# Side-chain swaps in a minibinder against an Actinomadura protein

The target, a trehalase-like N-terminal domain-containing protein from Actinomadura (possibly one domain of it): MVNDPGGPYSMPKALRDYAFIADGERGVLVGPHGEFAWMCFPHWDSAPAFASLLGGPGSYLVQPVSERFVWGGYYADRGLVWNSRWVTGEGSIVECREALARPARRDRAVLLRRCRAPPGCPRCSTFSPAAPGCTASTTTTRPGRPTAAAP

The starting binder, 79 residues long: HDEELEENLRILYIIAIMIYLAQNNEGFESRIVQKLIKSFRNFAKKKGISKKQIKEYFRENSDDPEELIEVLDEVLKDQ

This is the structural model for those sequences.
Amino acid sequence: MVNDPGGPYSMPKALRDYAFIADGERGVLVGPHGEFAWMCFPHWDSAPAFASLLGGPGSYLVQPVSERFVWGGYYADRGLVWNSRWVTGEGSIVECREALARPARRDRAVLLRRCRAPPGCPRCSTFSPAAPGCTASTTTTRPGRPTAAAP
Amino acid sequence: HDEELEENLRILYIIAIMIYLAQNNEGFESRIVQKLIKSFRNFAKKKGISKKQIKEYFRENSDDPEELIEVLDEVLKDQ
């Protein structure tokens, strides 16, 4: 069974299963299902704005709408940018460039996810932080097709 | 009770994961790592969680408990 009980509400399983990005004032764990799994806000020792890793409040999830996919990725910009990459069971590749906006402000966090997917490969995106100072910009750009507006 | 203690230990484990990942990421300044270490210490102190409880929990729940514990032991010794 690939029915791994390690969905967005499970304990962390392996250190290599997470990415970590930051803006200099706080940081976020990016999990294997496309979730921003844990982020304290506004400070490193504050209550979590995203606590899905423990089944708590706060949600920011971006993933392909597919019954099957494999998640991975790589860092860029000296580790300050994470690039999520999903390969779906249908063979589609969905990518998402992810960062916390800089320069950081102590009272605001801006979470950026800029996705690219082939035509006909829909994505699920939700955003519901547990703290009022968190905002998100989730955008999607199709390959070879310019967008008319920025997020 | 037992559920609250385990939740607090899970939070410490998450902070430990962040410390580890930050130490292995060139883009993280040392002051960020020090803030995470301070957060770990402050949370454990606030919740009254002992070093023994942390070690037991991490050993039972990490797939690489020696590495995680070594990092935390070094952090705690630098009081």
């Amino acid at each position: 069974m690939v029915n791994d009980p390690g969905g967005p509400y499970s304990m962390p399983k392996a250190l290599r299963d997470y990415a970590f990005i930051a803006d200099g004032e706080r940081g976020v764990l990016v999990g294997p299902h496309g979730e921003f799994a844990w982020m304290c806000f506004p400070h490193w020792d504050s209550a979590p704005a995203f606590a899905s890793l423990l089944g708590g409040p706060g949600s920011y999830l971006v993933q392909p709408v597919s019954e099957r996919f494999v998640w991975g990725g790589y860092y860029a910009d000296r580790g300050l940018v994470w690039n999520s990459r999903w390969v779906t069971g249908e063979g589609s590749i969905v990518e998402c460039r992810e960062a916390l906006a800089r320069p950081a402000r102590r009272d605001r966090a801006v979470l950026l996810r800029r996705c690219r997917a082939p035509p006909g490969c829909p994505r699920c995106s939700t955003f519901s932080p547990a703290a009022p100072g968190c905002t998100a910009s989730t955008t999607t750009t199709r390959p070879g097709r310019p967008t008319a507006a920025a997020p | 009770h037992d559920e609250e203690l385990e939740e607090n230990l899970r939070i410490l484990y998450i902070i430990a994961i962040m410390i580890y990942l930050a130490q292995n990421n060139e883009g993280f300044e040392s002051r960020i790592v020090q803030k995470l270490i301070k957060s770990f210490r402050n949370f454990a102190k606030k919740k009254g969680i002992s070093k023994k409880q942390i070690k037991e929990y991490f050993r039972e729940n990490s797939d690489d408990p020696e590495e995680l514990i070594e990092v935390l032991d070094e952090v705690l010794k630098d009081q």

The site combines hydrophobic strand residues, including target F20, L29 and W38, with loops bearing target M11, L15, E25, W44, L54 and R78. The binder meets it mainly through helices 1 and 2 and the loop between them. All structures here are computer models, and all outcomes are predictions drawn from them, not measurements.

Each mutant is made from the running best, initially the starting binder, and compared with it. Residues belong to the binder unless marked as the target's.

## I17V + L21F

In helix 1, I17 touches target P12 and L15, and L21 touches target Y18 and F20. What if the first shrinks and the second turns aromatic?

Prediction: A loss. F21 adds target L15 and L29, but V17 gives up target P12. The shorter valine may cost more than the ring supplies.

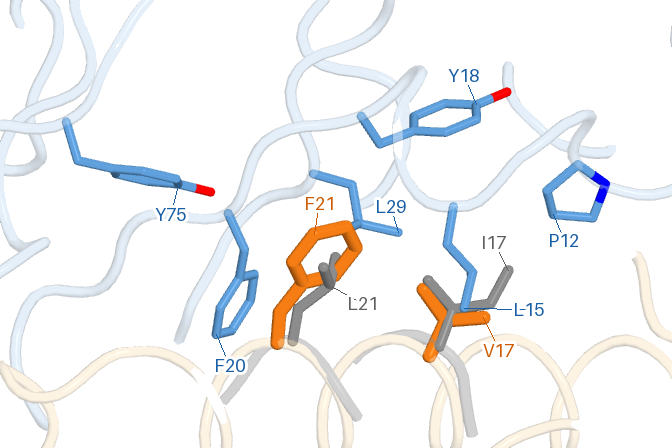
I17V + L21F near target P12, L15, Y18 and F20, with old side chains gray, new ones orange and target residues blue. Dashes in these pictures mark polar contacts in a single prediction; the discussion ignores those that don't recur across predictions.

## I14S + A22M + G27F

In helix 1, I14 rests against target W38, L53 and L54, and A22 against target F20. Loop residue G27 shares a backbone hydrogen bond with target R78. How do these swaps fare?

Prediction: They are expected to hurt. The binder shifts, and S14 keeps only target W38, now with a hydrogen bond. M22 stays on target F20, while F27 meets target Y75, R78 and G79 without the backbone bond. Lost hydrophobic contact may contribute.

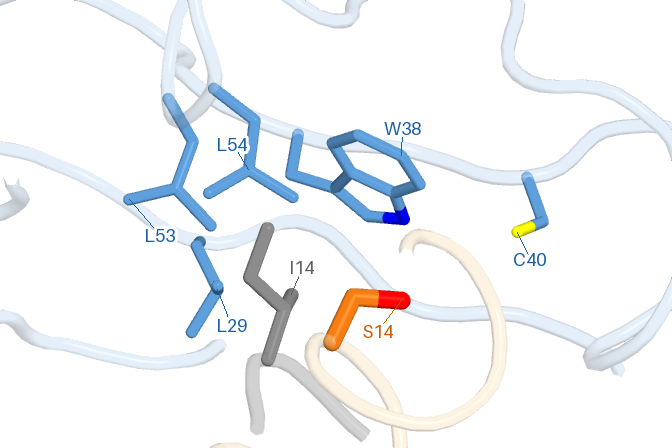
I14S beside target W38, L53 and L54.

## K35F + S39N

In helix 2, K35 lies against target W44, and S39 hydrogen-bonds to that residue's backbone. What do phenylalanine and asparagine do here?

Prediction: Predicted affinity is lower. In a shifted pose, F35 still meets target W44, but N39 only grazes it. The missing hydrogen bond is one possible cause.

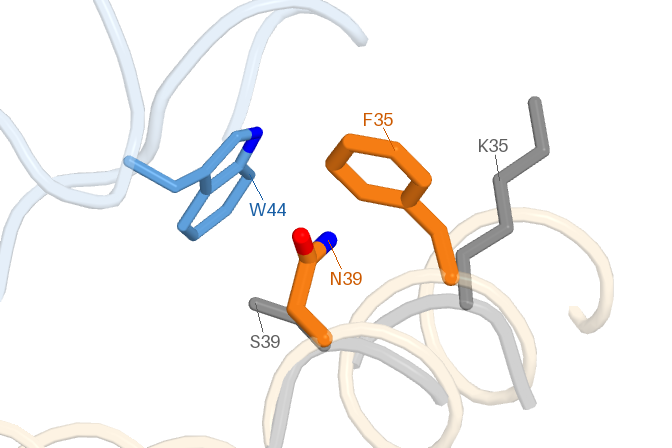
K35F + S39N at target W44, with the old binder laid onto the new pose.

## L21F + N25K

L21 contacts target Y18 and F20, and loop residue N25 hydrogen-bonds to the backbone of target G79. What follows from a ring and a positive charge?

Prediction: A loss. The model cannot place this mutant reliably, so contacts offer no explanation.

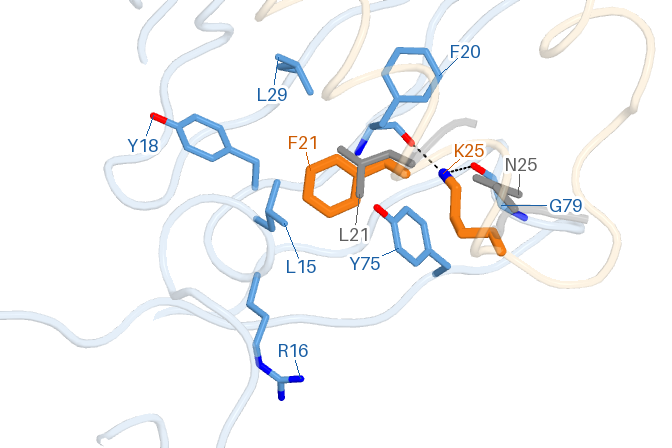
L21F + N25K with target Y18, F20, Y75 and G79.

## Y13F + A22T + N25Q

Y13, in helix 1, touches target M11 and P12. A22 meets target F20, and N25 bonds to target G79. How do these modest swaps compare?

Prediction: A gain, making this the running best. F13 keeps target M11, T22 keeps target F20, and Q25 spans target Y75 and G79 without the hydrogen bond. Glutamine's longer reach may help, though no swap is isolated.

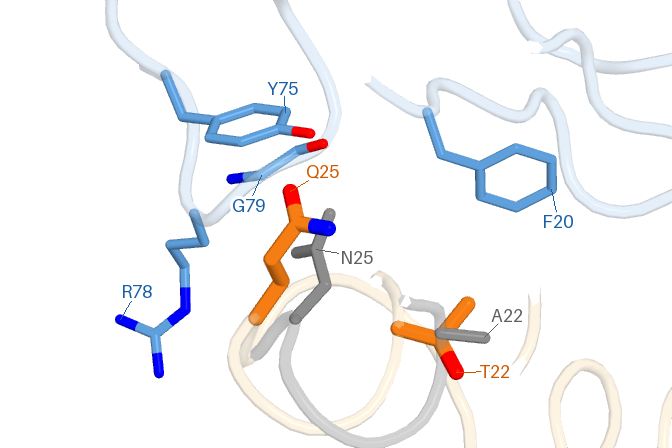
A22T + N25Q near target F20, Y75 and G79.

## F13Y + Q25D

F13 touches target M11, and Q25 lies against target Y75 and G79. What if the hydroxyl returns and the loop takes an aspartate?

Prediction: The pair is expected to hurt. Y13 merely brushes target L15, D25 has no lasting contact, and G27 loses its bond to target R78. A short, charged side chain may suit position 25 poorly.

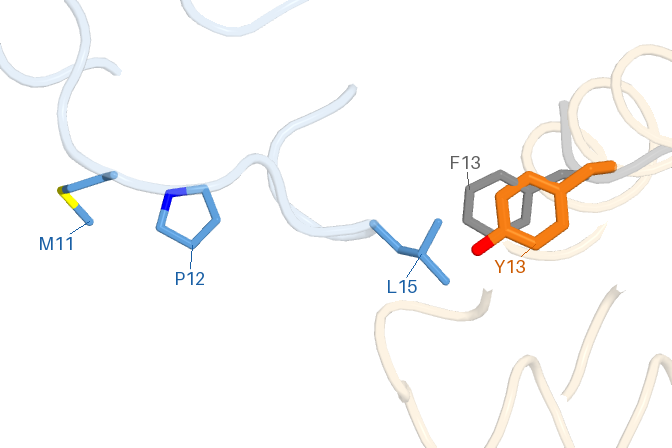
F13Y beside target M11, P12 and L15.

## L21F + Q25A + F28L

L21 meets target Y18 and F20, Q25 meets target Y75 and G79, and loop residue F28 meets target F20, A22 and G79. What does redistributing their bulk do?

Prediction: Predicted affinity drops. F21 adds target L29 and L28 reaches target G24, W44 and L80, but A25 hardly reaches the target. G27 again loses its backbone bond, suggesting a less secure loop.

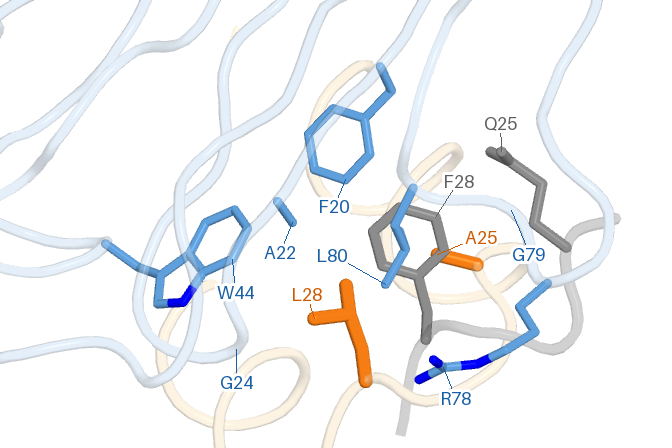
Q25A + F28L among target F20, A22, W44, G79 and L80.

## E7A + N61I + L68V

E7 in helix 1 has no stable target contact, N61 in helix 3 skims target P12 and K13, and L68 in helix 4 touches target L15. Do these peripheral swaps matter?

Prediction: A large loss. A7 stays uninvolved, I61 meets target M11, and V68 keeps target L15. These contacts do not explain the result.

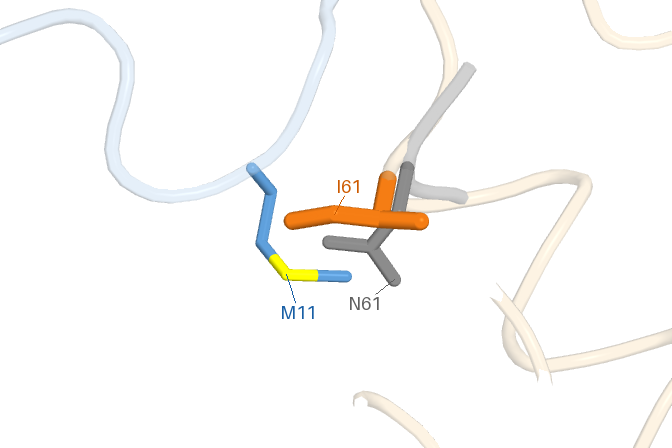
N61I next to target M11.

## I14V + L36F

I14 nestles against target W38, L53 and L54, and L36 in helix 2 against target F20 and W44. What if one shrinks while the other grows?

Prediction: Predicted affinity is lower. The binder moves, with V14 losing target L54 and F36 losing target W44. The original shapes probably fit these hydrophobic surfaces more closely.

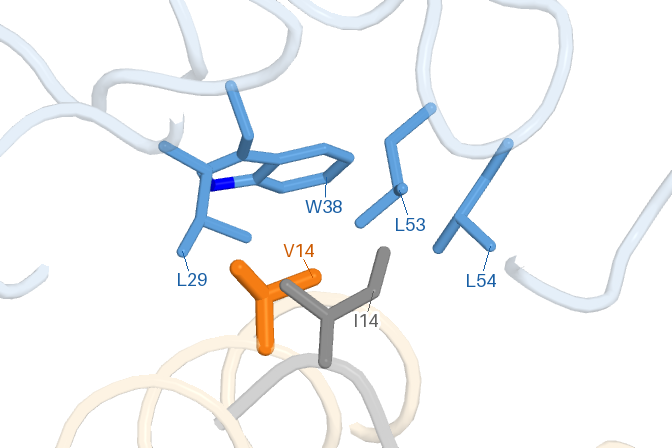
I14V facing target W38, L53 and L54.

## I14L + K35R

I14 contacts target W38, L53 and L54, and K35 contacts target W44. What comes of two conservative swaps?

Prediction: A large loss. L14 keeps the same partners. R35 leaves target W44 for a salt bridge with target E25 and a hydrogen bond to the backbone of target G24. Either that departure or leucine's different branching could be responsible.

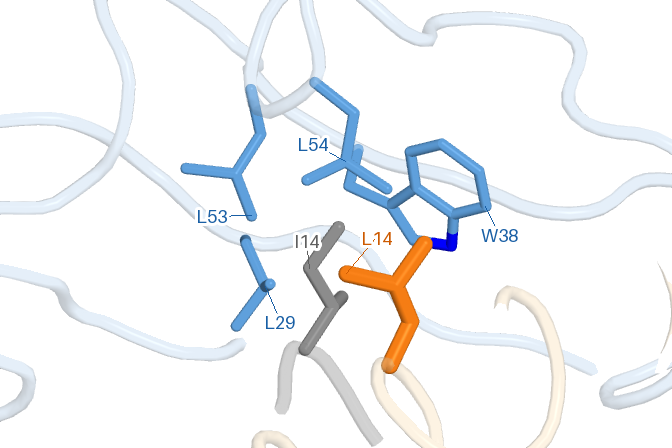
I14L against target W38, L53 and L54.

## L21T + L36M

L21 touches target Y18 and F20, and L36 touches target F20 and W44. How do threonine and methionine serve instead?

Prediction: They are expected to hurt. M36 keeps its partners, but T21 retains only target F20, and K35 loses target W44. Small, polar threonine may cover the aromatic patch poorly.

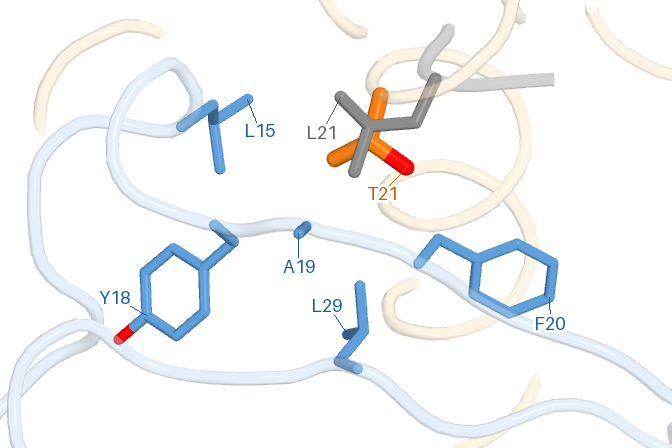
L21T near target Y18, A19 and F20.

## F13Y + K35R

F13 rests on target M11, and K35 on target W44. What happens when these previously tried swaps are paired?

Prediction: Predicted affinity is higher, and both join the running best. Y13 adds contact with target P12 and hydrogen-bonds to its backbone. R35 forms a salt bridge with target E25 while keeping target W44. Adding polar bonds without sacrificing packing may explain the gain.

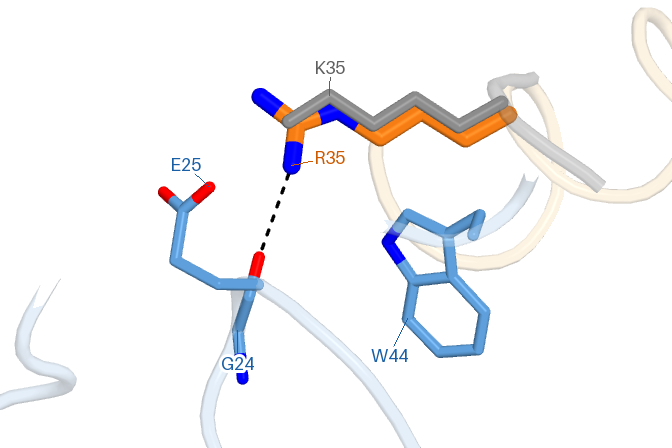
K35R with target G24, E25 and W44.

## L21F + I32L

L21 now touches target Y18, A19 and F20, while I32 in helix 2 touches target G24 and W44. How does this pairing fare?

Prediction: A gain, and this mutant becomes the running best. F21 lies against target Y18 and F20, L32 adds target E25, and I17 gains target Y18 and L29, though Y13 loses target P12. Since earlier mutants with L21F lose, the benefit may come from I32L or depend on the surrounding swaps.

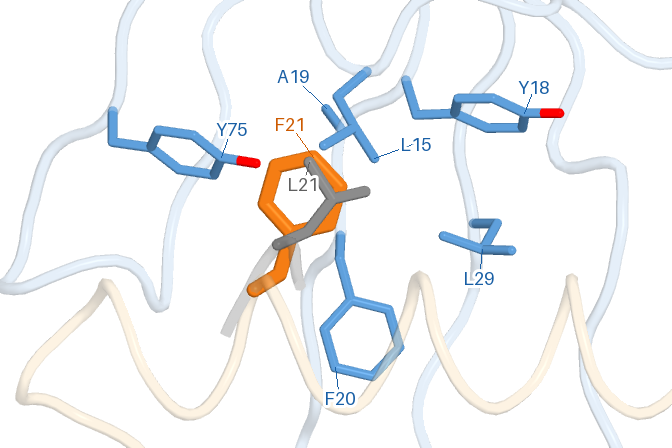
L21F beside target Y18, A19, F20 and L29.

## I14L + L36A + D63E

I14 now contacts target M11, W38, L53 and L54, and L36 contacts target W44. Loop residue D63 touches target K13 and A14, sharing a backbone hydrogen bond with the former. What do these swaps bring?

Prediction: They are expected to hurt greatly. L14 loses target M11 and L53, A36 keeps target W44, and E63 touches only target K13, without the bond. Poorer fit at several positions may add up.

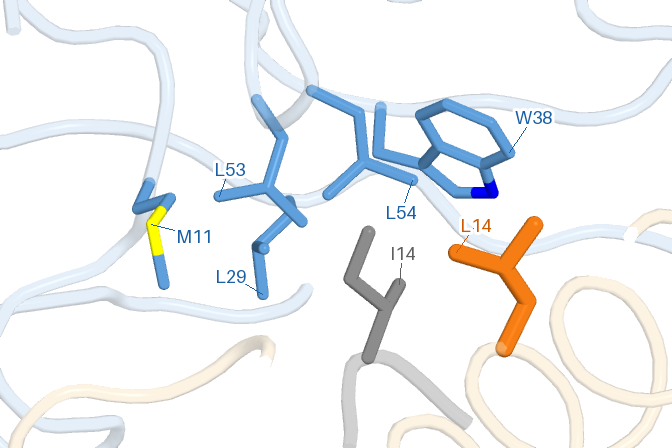
I14L among target M11, W38, L53 and L54.

## I14L + E26H + Y57W

I14 sits against target M11, W38, L53 and L54. Loop residue E26 shares a backbone hydrogen bond with target R78, and Y57 in helix 3 has no persistent target contact. What is the combined effect?

Prediction: A large loss. No dependable pose emerges, so the contacts cannot be interpreted.

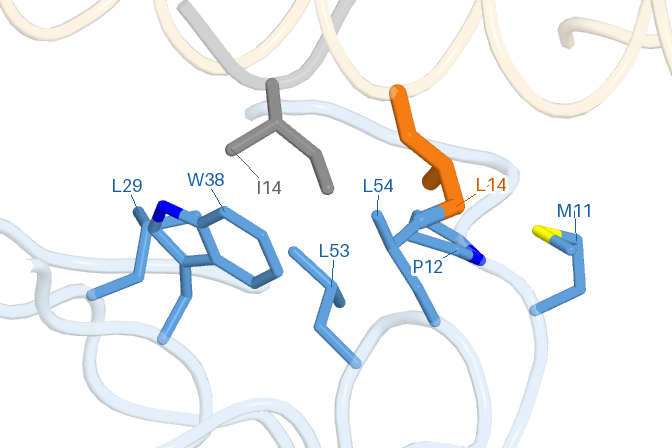
I14L with target M11, W38, L53 and L54.

## I17V + L36A

I17 touches target L15, Y18 and L29, and L36 touches target W44. What does trimming both do?

Prediction: Predicted affinity falls. V17 loses target Y18, while A36 still reaches target W44. The smaller side chains probably bury less hydrophobic surface.

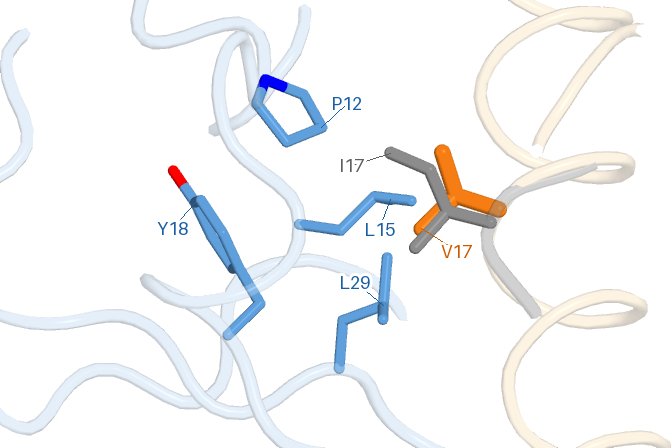
I17V near target L15, Y18 and L29.

## I14L + I17V

I14 meets target M11, W38, L53 and L54, and I17 meets target L15, Y18 and L29. What if both isoleucines give way to close relatives?

Prediction: Predicted affinity is far lower. L14 keeps its partners, V17 retains only target L15, and E26 loses its bond to target R78. Every mutant with I14L shows a large predicted loss, suggesting that shape matters here, although that swap is never tested alone.

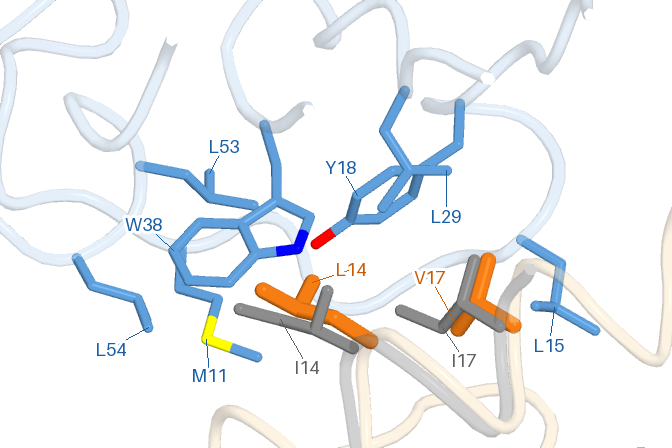
I14L + I17V facing target L15, Y18, L29, W38 and L54.

## What the target wants from a binder

The overall best carries L21F + A22T + N25Q + I32L + K35R, with position 13 back to tyrosine. Its predicted affinity is far higher than the starting binder's, and its interface is modelled with confidence.

Its sequence: HDEELEENLRILYIIAIMIYFTQNQEGFESRLVQRLIKSFRNFAKKKGISKKQIKEYFRENSDDPEELIEVLDEVLKDQ

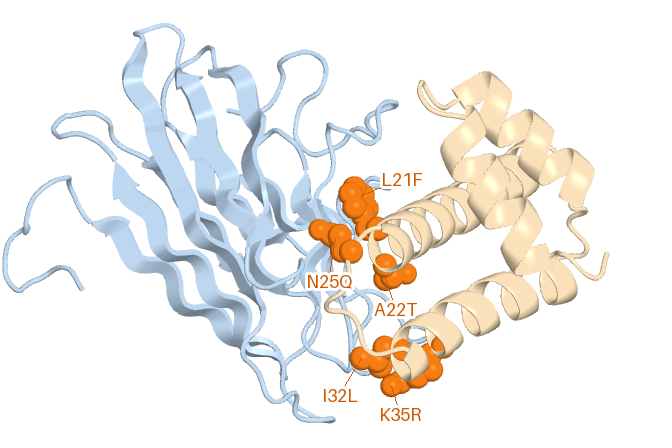
The final complex, with the target pale blue, the binder pale orange and side chains that differ from the start as orange spheres.

The predictions favor a closely fitted hydrophobic face on helix 1: isoleucine at 14 against target M11, W38, L53 and L54, and isoleucine at 17 against target L15, Y18 and L29. M18, never swapped, covers target F20, L29 and W38. Position 21 suits a large hydrophobic side chain beside target Y18 and F20, with phenylalanine favored only in the mutant that also has leucine at 32.

They also favor threonine at 22 together with glutamine at 25, which reaches target Y75 and G79. That loop holds F28 against target F20 and bonds through its backbone to target R78. In helix 2, the preferred arrangement has leucines at 32 and 36 against target W44, and arginine at 35 touching that ring while pairing with target E25.

The predictions argue against leucine, valine or serine at 14, valine at 17, threonine at 21, aspartate, alanine or lysine at 25, and replacing L36. Because every mutant combines swaps, these preferences for single positions remain inferences.